The target is methylated-DNA--[protein]-cysteine S-methyltransferase from a Candidatus Aenigmatarchaeota archaeon.

Target sequence: MFVRVAGARLEVDESLIRNKSRDDIAKDVDAYMKRRRLTFEDYDVDMKPFTHFQRRVLVEMRHIPFGMTFSYKRLAELVGRPHAYRAVANVCATNALPIIIPCHRVVGSHSLGGYSAGLGVKKALLRLEMGH

Starting binder sequence: MSFRERVAAHARRAARESGGRHARQAAQFLRFLRSLSPKTSRETLYRTALFFLLEYGSPENRRDLRAERRR

Predicted starting complex, target first:
Amino acid sequence: MFVRVAGARLEVDESLIRNKSRDDIAKDVDAYMKRRRLTFEDYDVDMKPFTHFQRRVLVEMRHIPFGMTFSYKRLAELVGRPHAYRAVANVCATNALPIIIPCHRVVGSHSLGGYSAGLGVKKALLRLEMGH
Amino acid sequence: MSFRERVAAHARRAARESGGRHARQAAQFLRFLRSLSPKTSRETLYRTALFFLLEYGSPENRRDLRAERRR
């Protein structure tokens, strides 16, 4: 399914979500865009398609609080693979659940890094979360 | 005092220890913490608090959080 964010459409693979309908997801993303919902921790994500490393990265990304960012390198350290920051970046780039798993909160040490829907969308999401 | 309330206290401590420099970030984190379900696990509360304290907390504050997690 697609969700609308900052004039862009993000694809969300709802087949990975066990406890939410498409209508629930659309409503929850709208509430997030209005800063009425700050977390998606209540989403039951099917982790079976992912490797052990991918699961660790995705789970830790879900713990990054609304309005905060962490670097790829620091996230790699937190998952116990301090040299695997390129692999962390690849997990972020292939994230099938944007917004719900907040890969937009993961940045480079000196840059925003990448974003599959474009850096304009990443900037807009970060500005939304920081109260701009 | 619940673990969620202890986590909240750690965020307020970070604001105090910074002389108020991190007061806005602590208030934002407390709003986020209140948005989490009452059913949110202790491990989730610990991990999200650790993310906050890595950025805004003292080493002593983080050490004390880790010690409380084990209790």

All structures and binding outcomes here are computed predictions, not measurements.

## Round 1: F51A

For binding to the target, F51A is predicted to be very harmful compared with the starting design, the initial reference. In the binder's third helix, F51 packs against the target's E60, H63, I64, F70 and L78. Alanine leaves no reliable binding pose, probably because a methyl group cannot cover this largely hydrophobic patch.

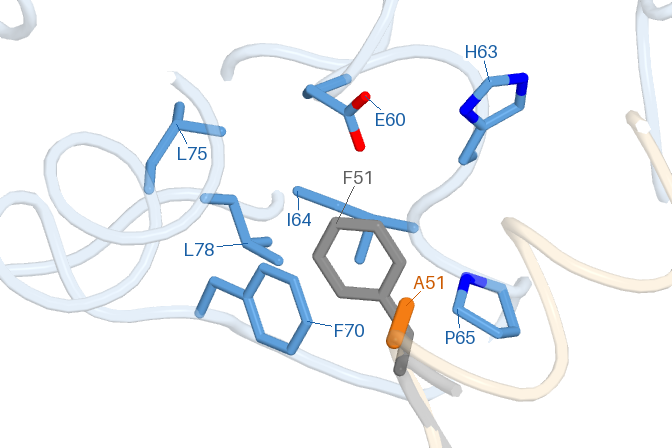
F51A near target E60, H63, I64, F70 and L78, with the old side chain gray, the new one orange and target residues blue. In every panel, a dashed line is a polar contact in that particular model; the discussion ignores those that don't recur across predictions.

## Round 2: T48P/F51L/E55A

The T48P/F51L/E55A variant is assessed next, and its predicted binding is stronger than that of the reference. All three sites lie in the third helix. Proline replaces T48's hydrogen bond to the backbone of target H63 with packing against that residue. L51 keeps the phenylalanine's partners except E60. A55 gives up a salt bridge to target R74 and only grazes target M68.

Binder F32 also loses target F66, while binder L54 loses its packing on F70 and its backbone hydrogen bond to R74. These losses do not explain the gain, and this round cannot credit any single mutation. The variant becomes the reference.

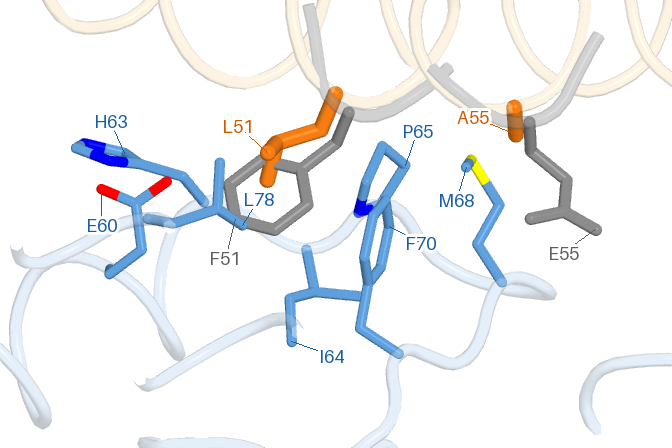
F51L and E55A near target H63, I64, M68, F70 and L78.

## Round 3: L51W

Engineered into the reference, L51W is predicted to loosen binding greatly. Tryptophan keeps leucine's partners, hydrogen-bonds to target E60 and reaches P65, R74 and L75. Binder L54 and A55 also gain packing on target L78 and F70, respectively. More contact need not mean a better fit, and the indole may be too bulky to sit comfortably here.

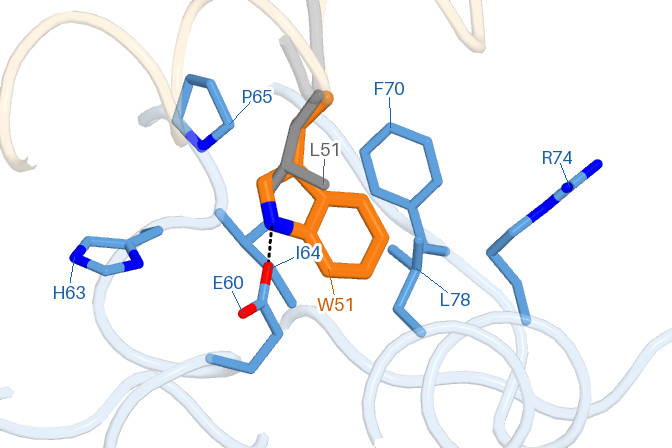
L51W near target E60, H63, I64, F70, R74 and L78.

## Round 4: L51F

In the presence of L51F, predicted binding appears diminished. The restored phenylalanine adds contacts with target E60 and P65, and binder L54 regains target F70. This reversal isolates one mutation from round 2: in this background leucine is favored, perhaps because its branched shape suits the patch better than a flat ring.

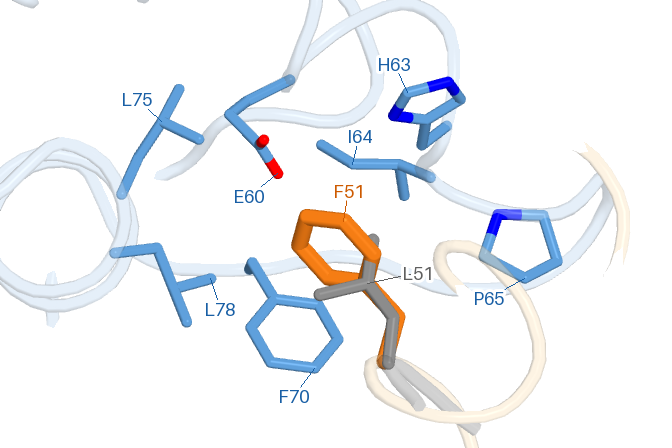
L51F near target E60, H63, I64, P65, F70 and L78.

## Round 5: L51N

For modelled binding, L51N is severely harmful. Leucine's packing on target H63, I64, F70 and L78 gives way to a complex that cannot be placed with confidence. Asparagine is similar in size but polar, which suggests that the site needs hydrophobicity as well as the right volume.

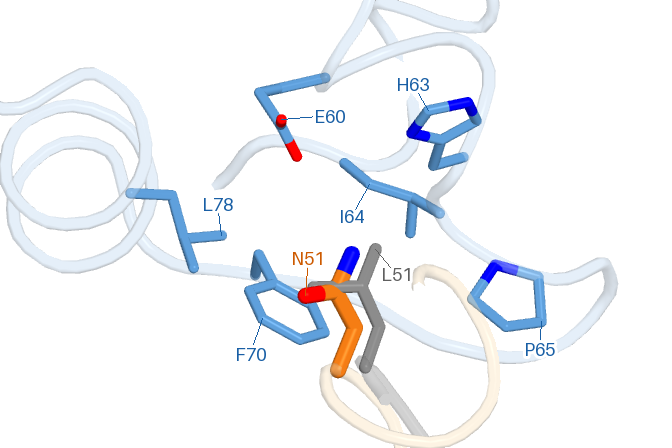
L51N near target H63, I64, F70 and L78.

## Round 6: P48A

The P48A variant is expected to bind more weakly than the reference. Proline packs against target H63, whereas alanine only brushes H63 and P65. The ring probably supplies useful nonpolar surface, and its rigidity may also help position the third helix.

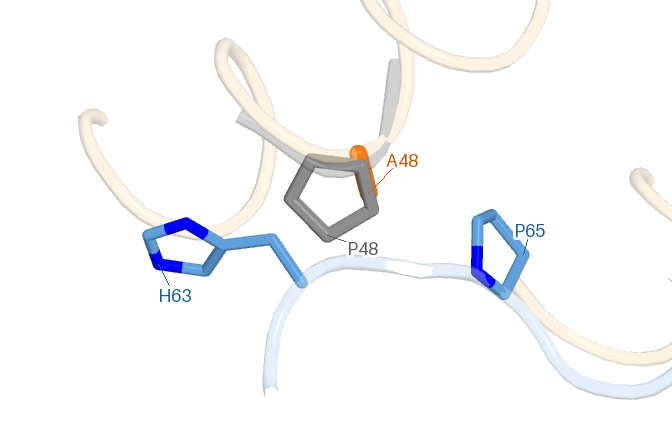
P48A near target H63 and P65.

## Round 7: L36K

Introduced into the reference, L36K sharply loosens predicted binding. L36, in the loop between the binder's second and third helices, rests against target T39 and E41. Lysine might seem a natural partner for the glutamate, yet no dependable pose emerges. The position may need an uncharged packing surface more than a complementary charge.

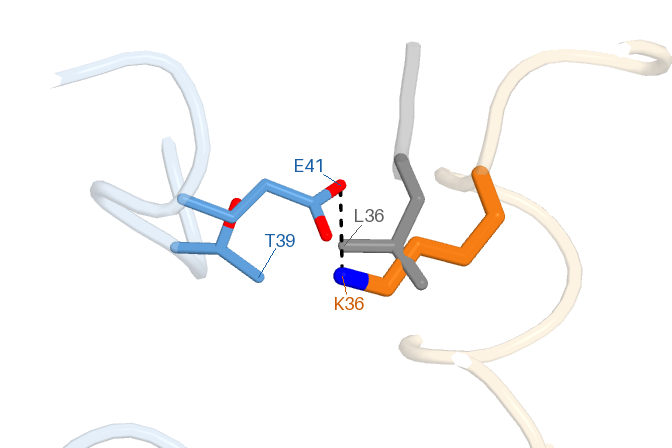
L36K near target T39 and E41.

## Round 8: R31L/R47V/L54A

With R31L/R47V/L54A, computed binding appears greatly diminished. In the reference, R31 of the binder's second helix packs on target L38 and hydrogen-bonds to the backbone of target R35, despite their like charges. Binder R47 forms a salt bridge with target E60 and packs on H63, while binder L54 skims target R74 and L78. The variant has no convincing pose. Losing the arginines' polar interactions is a plausible cause, but the three effects cannot be separated.

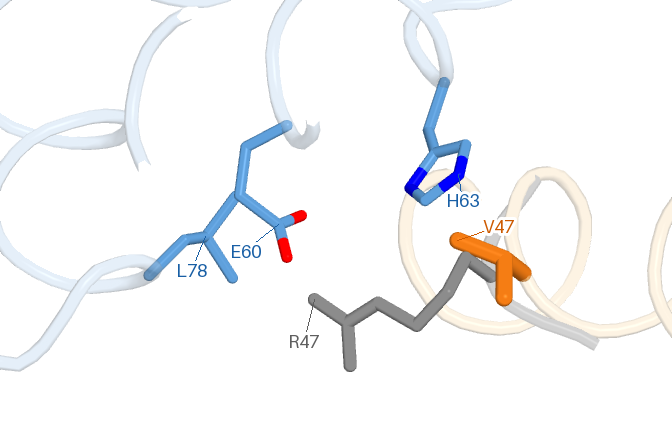
R47V near target E60, H63 and L78.

## Round 9: R31Y/S37T/L51Y

For binding to the target, R31Y/S37T/L51Y is predicted to be highly detrimental, and the binder's placement becomes uncertain. The mutations replace the arginine beside target R35 and L38, add a methyl group to a loop residue whose backbone hydrogen-bonds to target E41, and put a phenol at position 51. Rounds 3 and 4 make that ring a suspect, although the other mutations may contribute.

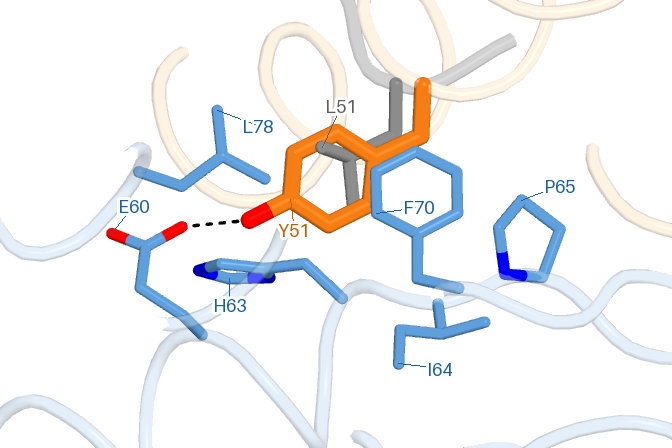
L51Y near target H63, I64, F70 and L78.

## Round 10: L54E

For the L54E variant, modelled binding is weaker than that of the reference. Leucine makes only glancing contact with target R74 and L78, whereas glutamate packs on R74 and forms a salt bridge with it. An ion pair at the edge of an interface may not repay the cost of stripping water from its charges.

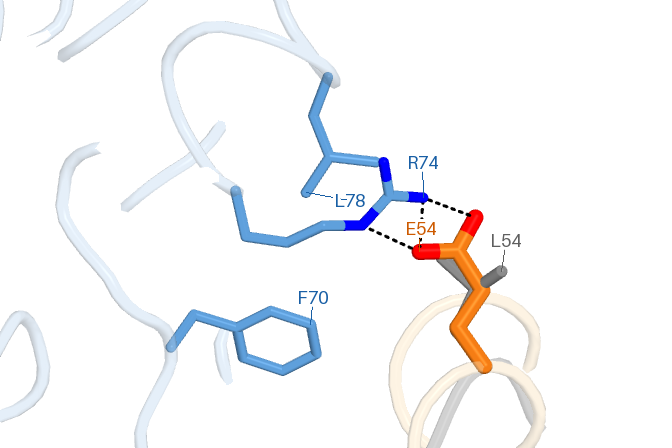
L54E near target F70, R74 and L78.

## Round 11: F52T

Built into the reference, F52T is expected to loosen binding substantially. In the binder's third helix, F52 packs against target M68, a favorable pairing of an aromatic ring with methionine. Threonine yields no trustworthy pose, presumably because it is too short and polar to replace that contact.

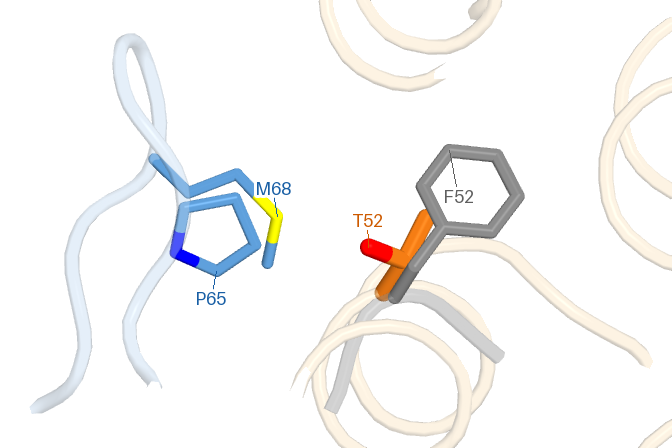
F52T near target P65 and M68.

## Round 12: F29Y/F32T/L51T

In the presence of F29Y/F32T/L51T, predicted binding appears much reduced. In the binder's second helix, F29 packs on target P65, and F32 on L38 and P65. The variant adds a hydroxyl to the first ring and puts small, polar threonines in place of both F32 and L51. No reliable complex forms, plausibly through lost hydrophobic packing, but no one mutation can be blamed.

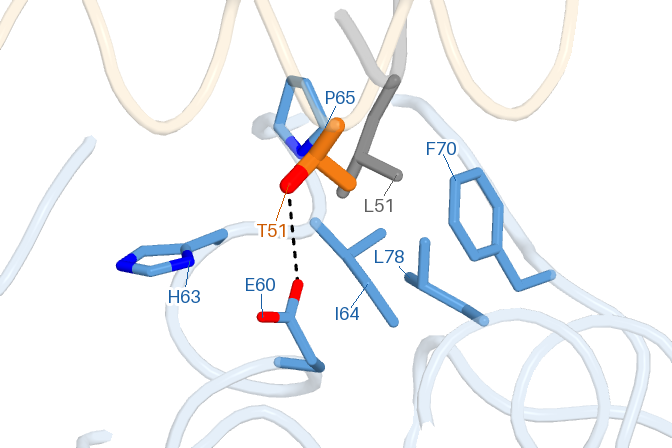
L51T near target H63, I64, F70 and L78.

## Round 13: L36Y

For predicted binding, L36Y is essentially inconsequential. Tyrosine packs on target T39 and E41 as leucine does, and binder F32 regains target F66. The loop seems to tolerate a larger uncharged side chain without profiting from it, so the reference keeps leucine.

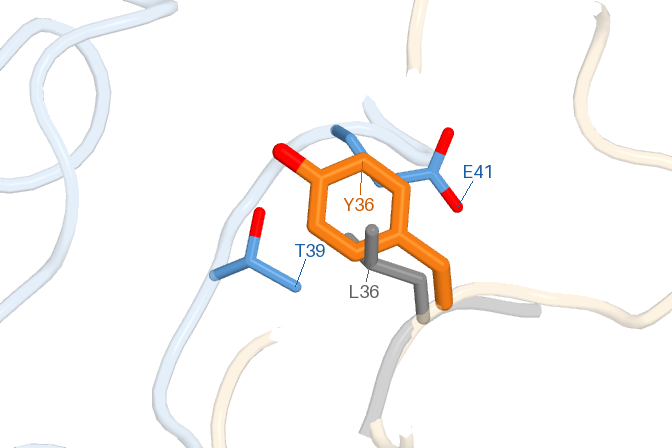
L36Y near target T39 and E41.

## Round 14: F32Y

The F32Y variant is computed to bind far more strongly than the reference. The ring in the second helix keeps its contact with target P65 but now packs on T39 in place of L38. The added hydroxyl may suit the more polar surroundings of T39, although no new hydrogen bond appears and the contacts do not explain the size of the gain. This variant becomes the reference.

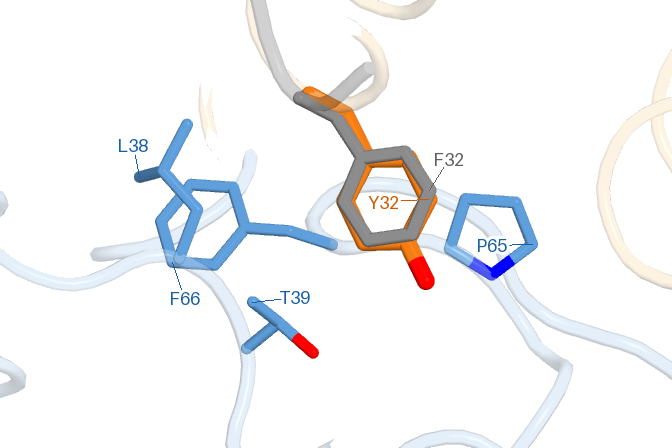
F32Y near target L38, T39, P65 and F66.

## Round 15: S37E/T40S/L51K

Engineered into the reference, S37E/T40S/L51K drastically loosens predicted binding. In the binder's loop, the backbone of S37 hydrogen-bonds to target E41, which T40 lightly touches. L51 now packs on target P65 as well as H63, I64, F70 and L78. The variant has no well-defined pose. Repulsion between the new glutamate and E41, or a lysine charge in the hydrophobic patch, could each be responsible.

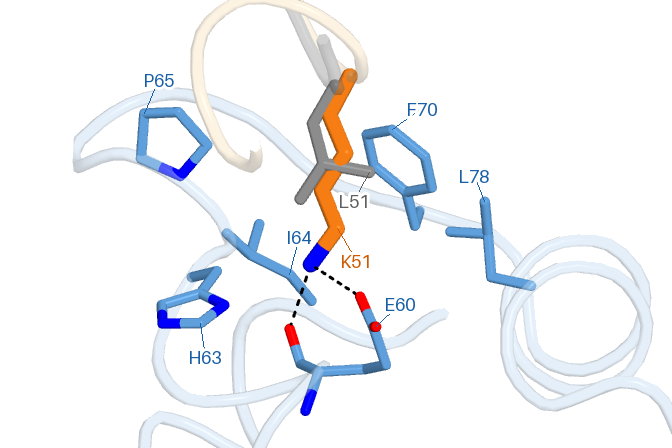
L51K near target H63, I64, P65, F70 and L78.

## Round 16: L51A

With L51A, modelled binding appears strongly diminished. Of leucine's target partners, alanine retains only F70, and new packing between binder P48 and target P65 does not compensate. As in round 1, the patch seems underfilled, even with Y32 present.

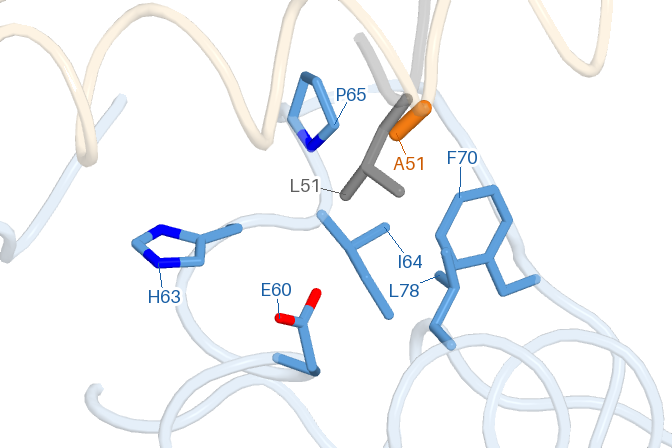
L51A near target H63, I64, P65, F70 and L78.

## Round 17: L36M

For binding to the target, L36M is predicted to be beneficial. Methionine keeps leucine's contact with target E41 but loses T39. Meanwhile, binder Y32 gains packing on target F66, and binder T44 on E41. The flexible, uncharged side chain may let its neighbors settle more closely against the target. This variant becomes the reference.

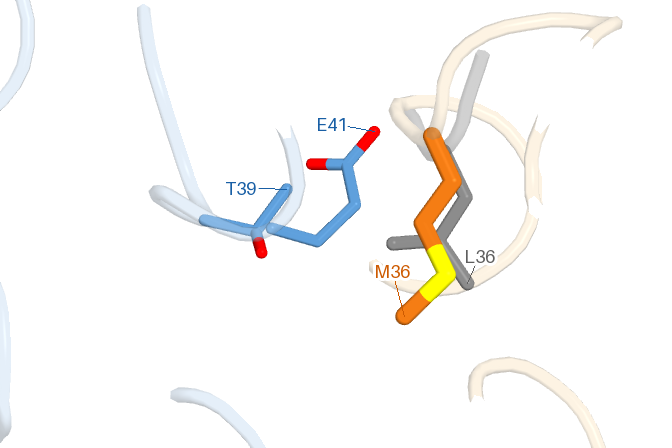
L36M near target T39 and E41.

## What the predictions favor

The best design overall carries F32Y/L36M/T48P/F51L/E55A. It has a confidently modelled interface and is predicted to bind far better than the starting design.

Final binder sequence: MSFRERVAAHARRAARESGGRHARQAAQFLRYLRSMSPKTSRETLYRPALLFLLAYGSPENRRDLRAERRR

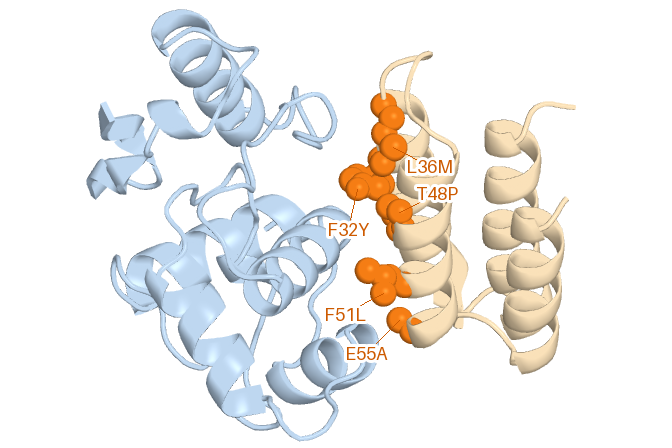
The final complex, with the target pale blue, the binder pale orange and side chains that differ from the start as orange spheres.

The predictions favor a medium-sized aliphatic side chain, leucine, at binder position 51, against target H63, I64, F70 and L78. Beside it, they prefer proline to alanine at 48 against target H63, and phenylalanine to threonine at 52 against target M68. Tyrosine is favored at 32, where it finally spans target L38, T39, P65 and F66. Position 36, next to target E41, suits an uncharged side chain, with methionine the best of those tried.

The final model also retains binder F29 on target P65, binder R31 on target L38, a salt bridge from binder R47 to target E60, and hydrogen bonds from binder S37 and T40 to target E41. None of these residues is mutated alone, so their individual importance is uncertain.

The predictions disfavor small, polar or aromatic residues at binder position 51, lysine at 36 and glutamate at 54. On this surface, well-fitted packing appears to matter more than extra bulk or added charge pairs.